A glutamate on one of the target's helices is the most distinctive residue of this site, a negative charge beside a patch of valine, isoleucine and tryptophan. The target is a hydrogenase expression/formation protein from Pseudomonadota, and the binder is a 71-residue miniprotein with two helices. All structures and binding effects described here come from calculation, and none has been measured at the bench.

Target sequence: MNDYAAPNLDSLAALLERQALRHGIACVDAAGLDAFVAKGGDVLILLTEDPARSPETWDVAVILPEILKTCGRRLRAAALMPADSREVAARYGITRYPAQLFLRDGGYVGVLEGMLDWDAWGGAVARKLALPVGRAPSIGIPVRGPASDSACH

Starting binder: MTEEEREERREEYLQEIKSKLDTVEDILDVLYNKPYPDDDDDADEYYTKKWIKFIKKLLEDIIELIEKLLK

The two are predicted to dock like this:
């Protein structure tokens, strides 16, 4: 037919593979994330959703390598496909996609949900990296969680 | 600075230029292969303009890196 194609899960998988090969943004599953984080340091974890429901997921995945370079610090990045992203997001009370989860030496630092302003994005990442390690939010703390009955996982 | 330090800095600039060009290529692939032809969706036009602005910034950064290499 033509070159037009709406983004979907297969094209997202191909994009994340390309970002891993070209820019070192590791594509991991939820179990592999633990090993990635265990190497220490500041990390940015891109949590994704089906691009048909979250077009911004695509934008963030494409631009992320440039954002990482603007931080002026060593910041390692990983990305997860939507199914694995939902598992990780539940650990941190994250409900909006895309999300950029920030960890330091395994401790929670912060999250950026649904970045929309590309001009301010590098500054937003830098501000998150300046935060101290905090306590990981339980279900419902930072987002005023959906229901109290979701606390058991 | 030593010749070794100068060569490392040159390599860093070249690697950064390469990475920015890879990103430009990815953005151009998005614009060429995945248009969003929803004629009632101002978001498609908005994102196209944002992508073009980002390409311009990447190219400006690349030119600046090349100028540093030429010094």
């Amino acid at each position: 037919m033509n070159d037009y194609a709406a983004p979907n899960l297969d094209s997202l998988a191909a994009l994340l593979e390309r970002q891993a090969l070209r820019h070192g943004i590791a594509c991991v599953d939820a179990a592999g994330l633990d090993a990635f984080v265990a190497k220490g340091g500041d990390v940015l974890i891109l949590l994704t959703e089906d691009p048909a429901r979250s077009p911004e997921t695509w934008d963030v995945a494409v631009i992320l390598p440039e954002i990482l370079k603007t931080c002026g610090r060593r910041l390692r990045a990983a990305a997860l496909m939507p199914a694995d992203s939902r598992e990780v997001a539940a650990r941190y009370g994250i409900t909006r996609y895309p999300a950029q989860l920030f960890l330091r030496d395994g401790g929670y630092v912060g999250v950026l949900e649904g970045m929309l302003d590309w001009d301010a994005w590098g500054g937003a990442v830098a501000r998150k990296l300046a935060l101290p390690v905090g306590r990981a939010p339980s279900i419902g703390i930072p987002v005023r969680g959906p229901a109290s009955d979701s606390a058991c996982h | 600075m030593t010749e070794e330090e100068r060569e490392e800095r040159r390599e860093e600039y070249l690697q950064e230029i390469k990475s920015k060009l890879d990103t430009v290529e990815d953005i151009l692939d998005v614009l060429y292969n995945k248009p969003y032809p929803d004629d009632d969706d101002d978001a498609d036009e908005y994102y196209t303009k944002k992508w073009i602005k980002f390409i311009k910034k990447l190219l400006e950064d690349i030119i600046e890196l090349i100028e540093k290499l030429l010094k």

The glutamate is the target's E66, and the patch includes its W58, V62 and I63. Each design changes the binder and is compared with the parent, meaning the best design up to that point.

## Design 1: K20N, P35E, K50R

In the starting binder, K20 on helix 1 forms a salt bridge with the target's E66. P35, in the loop, has no steady contact, and K50 on helix 2 grazes the target's D117 and W118. The changes are predicted to destabilize the complex and are dropped. No reliable binding geometry emerges. Asparagine cannot keep the salt bridge, which may matter, but the three changes cannot be separated.

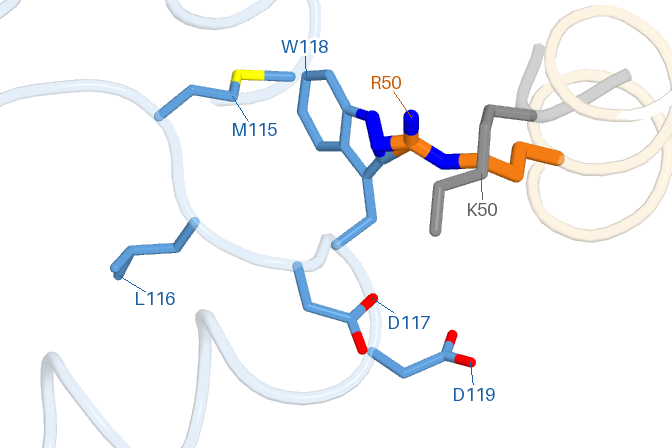
K50R near the target's D117, W118 and D119, with the old side chain gray, the new one orange and target residues blue. Throughout, dashed lines are the polar contacts of just the one model drawn; the text follows the consensus of the predictions, so the two can differ.

## Design 2: D22Y, Y36Q, L58I

The binder's D22 rests against the target's R22, and its L58 against the target's E66, while Y36 in the loop has no lasting partner. Predicted affinity is much higher, and this design becomes the parent. Y22 and I58 keep the same partners, and Q36 stays free. Elsewhere, the binder's E16 and K20 now lie against the target's K69, and its Y47 hydrogen-bonds to the target's D59. A tyrosine ring offers arginine a broad face and a possible cation–π interaction, though no single change can be credited.

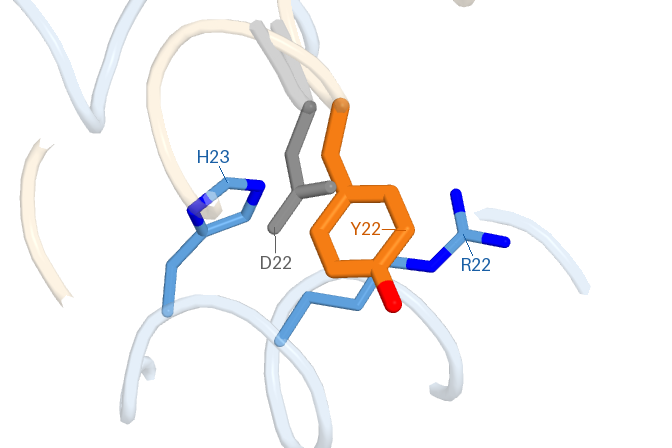
D22Y beside the target's R22 and H23.

## Design 3: N33H, W51K, I58R

The parent's N33 touches the target's Y4, W51 lies on its D59 and I63, and I58 meets its E66. The calculation strongly disfavors this set, which is discarded. The binder has no dependable placement. Although both new positive charges have acidic target residues within reach, losing two hydrophobic side chains from helix 2 probably costs more than charge pairing can repay.

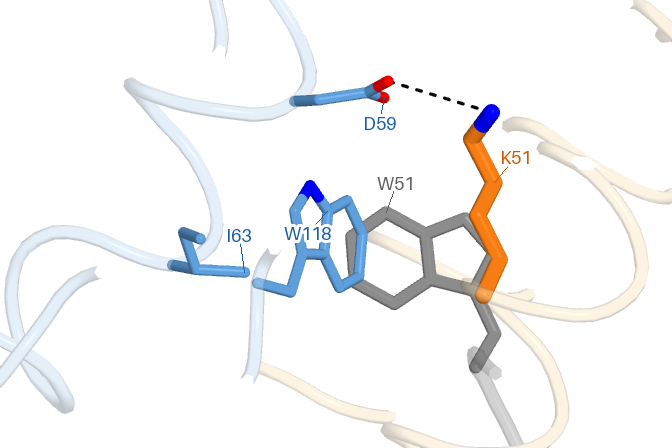
W51K with the target's D59, I63 and W118.

## Design 4: D26Y

D26, on the binder's first helix, forms a salt bridge with the target's R18 and sits against its V62. This single change is expected to hurt badly, so the parent stays. The complex has no convincing modelled arrangement. Tyrosine removes the charge that pairs with R18 and adds a bulky ring, and either could be responsible.

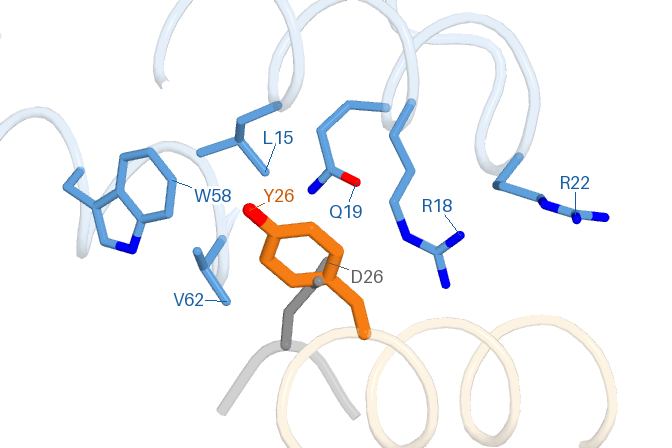
D26Y among the target's R18, R22, W58 and V62.

## Design 5: Y22K, N33D, F54H

The binder's Y22 lies against the target's R22, N33 against its Y4, and F54 against its I63, E66 and W118. The combination is predicted to be severely damaging and is not kept. Its position on the target is uncertain. Plausibly, lysine is repelled by R22 and histidine is too polar for the surface of I63 and W118.

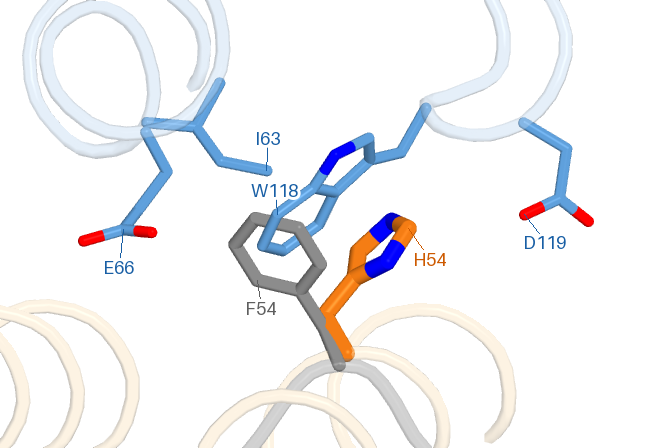
F54H with the target's I63, E66 and W118.

## Design 6: Y22R, E25D, P35L

Here the parent's Y22 contacts the target's R22, E25 just brushes that arginine, and P35 rests on the target's Y4. Predicted affinity is far lower, and the parent is retained. No trustworthy complex is obtained. As in design 5, a positive charge at binder position 22 would face an arginine, which suggests repulsion, although both designs carry other changes.

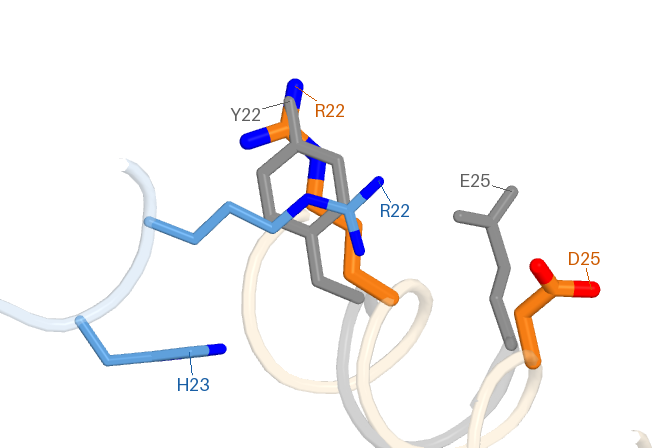
Y22R and E25D near the target's R22 and H23.

## Design 7: K34H

K34, in the binder's loop, makes only glancing contact with the target's Y4. Histidine is predicted to be tolerated, with no clear gain, and is not adopted. H34 brushes the target's Y4 and P7. Such light contacts probably contribute little with either side chain.

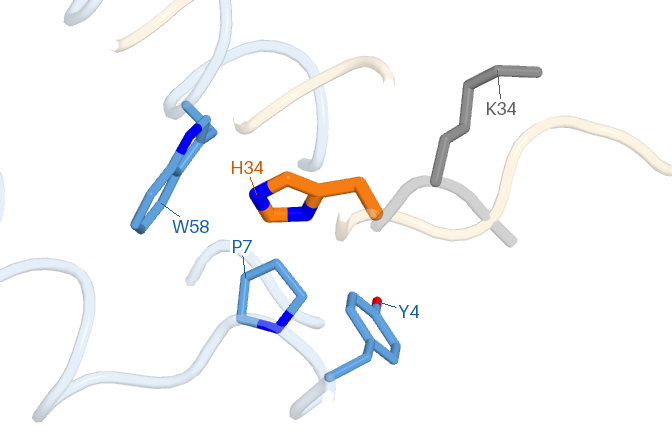
K34H near the target's Y4, P7 and W58.

## Design 8: K20D, T23Y, V30M

The binder's K20 pairs with the target's E66 and lies along its K69. T23 lightly touches the target's H23, V62, P65 and E66, and V30 grazes its W58 and V62. These changes are predicted to destabilize the complex greatly and are set aside. The binder finds no well-defined position. Aspartate would turn an attraction to E66 into a repulsion, and tyrosine may be too large for the space around T23.

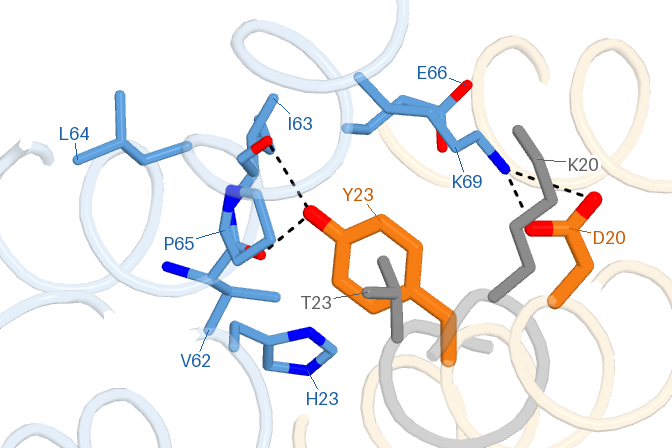
T23Y and K20D with the target's H23, V62, P65, E66 and K69.

## Design 9: S19E, D26Y, K57H

The parent's S19 hydrogen-bonds to the target's H23 and K69, D26 contacts its R18 and V62, and K57 has no steady partner. The set is heavily disfavored by the calculation and goes no further. The modelled placement is unreliable. D26Y alone had a similar result in design 4, so little can be learned about the other two changes.

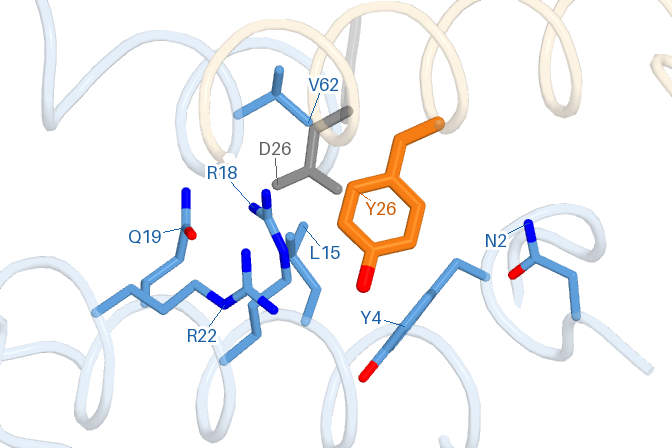
D26Y with the target's R18, Q19, R22 and V62.

## Design 10: E25R, N33I, Y47F

The binder's E25 skims the target's R22, N33 rests on its Y4, and Y47 hydrogen-bonds to its D59. Together the changes are expected to hurt, and the parent stands. R25 reaches the target's M1 but sits close to the like charge of R22. I33 only brushes the target's D3, Y4 and A5, and F47, lacking a hydroxyl, makes faint contact with D59. Repulsion and the missing hydrogen bond are both plausible costs.

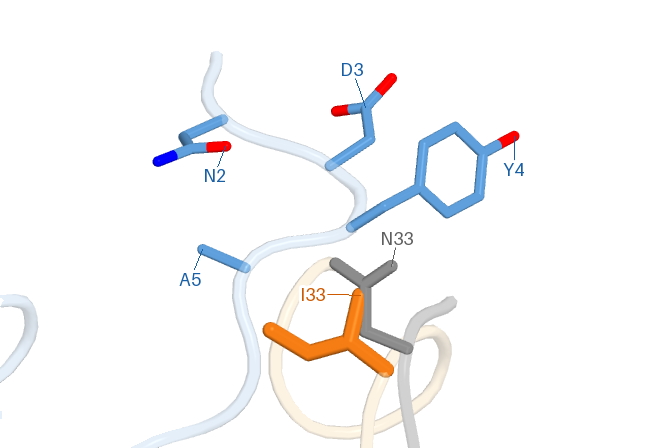
N33I beside the target's D3, Y4 and A5.

## Design 11: D26E

The parent's D26 forms a salt bridge with the target's R18 and touches its V62. Glutamate is predicted to be advantageous, making this the new parent. E26 keeps both contacts and also forms a salt bridge with the target's R22. The extra methylene probably lets the carboxylate reach both arginines. Taken with D26Y, this suggests that the position accepts more length when the negative charge is kept.

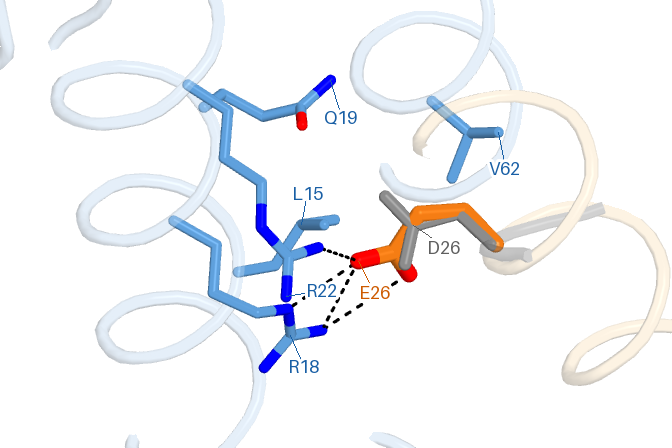
D26E with the target's R18, R22 and V62.

## Design 12: T2S, N33Y, K53D

The binder's T2 has no steady contact, N33 lies on the target's Y4, and K53 forms a salt bridge with its D119. Predicted affinity is essentially unchanged, so none of the changes is carried forward. Y33 rests on the target's N2 and Y4, while the binder's P35 loses Y4. S2 and D53 have no lasting partners, but the binder's K50 takes over the bridge to D119, which may offset its loss at position 53.

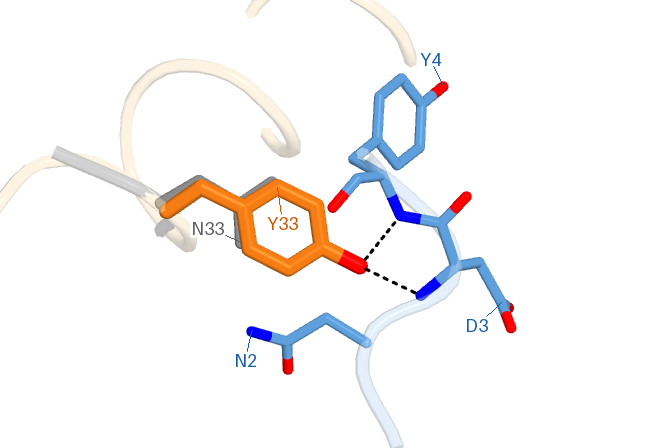
N33Y beside the target's N2, D3 and Y4.

## Design 13: V30I, F54L, L70K

In the parent, V30 only grazes the target's W58, F54 sits on its I63 and W118, and L70 has no steady contact. The changes are predicted to stabilize the complex, and all three pass into a new parent. I30 packs against the target's W58 and V62, L54 keeps both partners, and K70 remains free. Contacts are lost from the binder's P35, Y47 and W51 to the target's Y4, D59 and V62, respectively. Isoleucine may fill the hydrophobic patch better than valine, but its effect is not isolated.

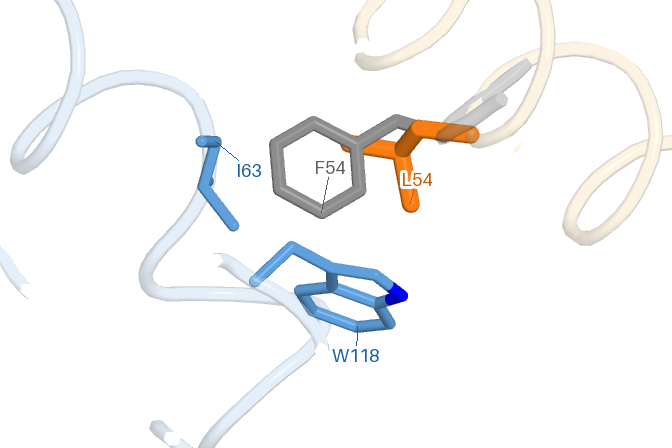
F54L against the target's I63 and W118.

## Design 14: E16N, W51F, I58M

The binder's E16 lies against the target's K69, W51 against its D59 and I63, and I58 against its E66. The calculation neither favors nor disfavors the set, and the parent is kept. Each new side chain retains its partners. In addition, the binder's I30 reaches the target's D59, Y47 meets its M115, and K50 pairs with its D119. In contrast to design 3, positions 51 and 58 remain hydrophobic, which probably explains the tolerance.

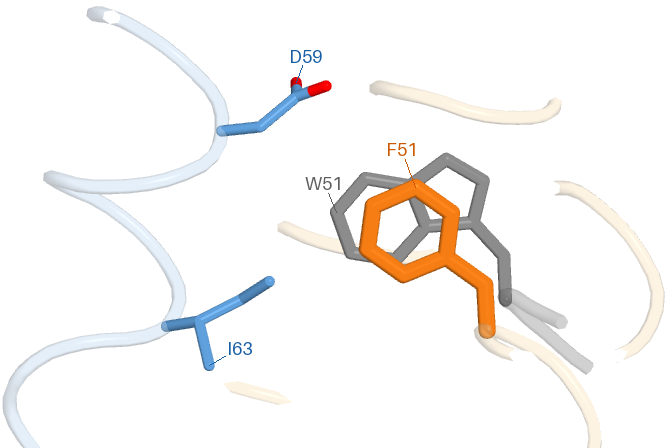
W51F against the target's D59 and I63.

## Design 15: E12H, Y22E, L54F

The parent's E12 has no steady partner, Y22 rests on the target's R22, and L54 contacts its I63 and W118. Predicted affinity is lower, and the changes are dropped. H12 stays free, while E22 and F54 touch the same residues as before, so the contacts do not explain the decline. Notably, E22 forms no salt bridge with R22, and neither did the original aspartate.

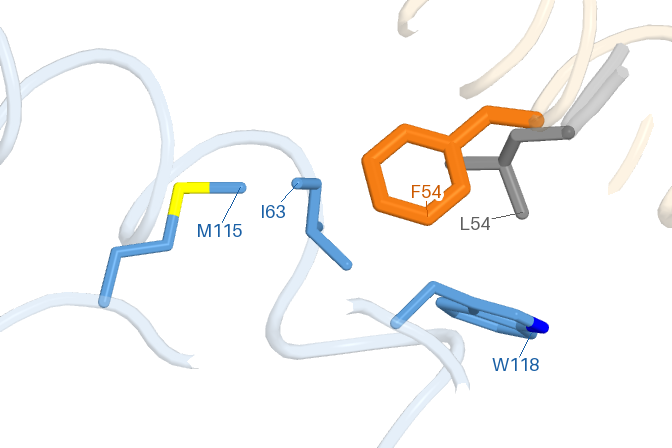
L54F with the target's I63, M115 and W118.

## Design 16: I27F

I27, on the binder's first helix, makes slight contact with the target's V62. Phenylalanine is predicted to be damaging and is not adopted. F27 packs on the target's V62 and I63, and the binder's K50 gains a salt bridge with the target's D119. These gains do not account for the result. The larger ring may crowd the interface or disturb the packing between the binder's helices.

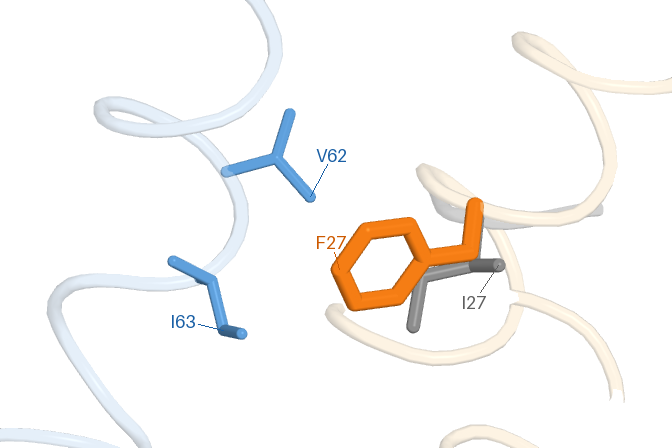
I27F beside the target's V62 and I63.

## The resulting binder

Design 13 is the best overall, with a confidently modelled interface and much higher predicted affinity than the start. It carries D22Y, D26E, V30I, Y36Q, F54L, L58I and L70K.

Its sequence: MTEEEREERREEYLQEIKSKLYTVEEILDILYNKPQPDDDDDADEYYTKKWIKLIKKILEDIIELIEKLKK

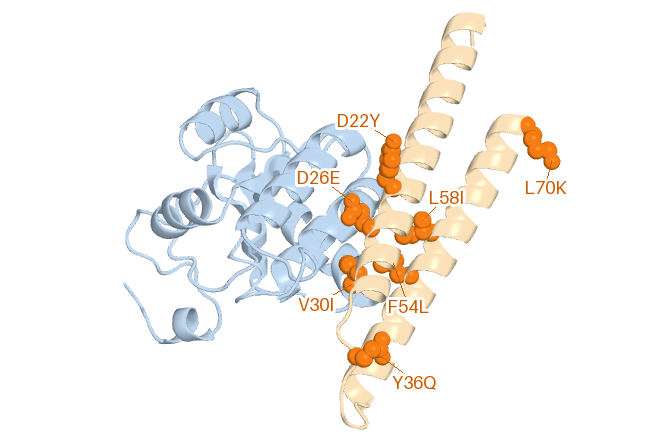
The whole final complex, with the target pale blue, the binder pale orange and the side chains that differ from the start as orange spheres.

## What the predictions favor

The clearest predicted preference is for an acid at binder position 26, with glutamate pairing with the target's R18 and R22. Elsewhere on helix 1, the favored designs have tyrosine at 22 against the target's R22, serine at 19 bonding to its H23 and K69, and lysine at 20 paired with its E66. These three assignments are less certain, because those positions were only changed along with others.

The predictions also favor hydrophobic cover for the target's W58, V62, I63 and W118. Isoleucine at binder position 30, tryptophan or phenylalanine at 51 and leucine at 54 provide it, while isoleucine or methionine at 58 rests on the target's E66. The binder's loop position 34 appears more forgiving. Its D61 remains close to the like charge of the target's E66 and is untested.

The calculation disfavors tyrosine at binder position 26 and phenylalanine at 27. On evidence from combined changes, it also argues against positive charges facing the target's R22, loss of the lysine at binder position 20, and charged or polar replacements at binder positions 51, 54 and 58.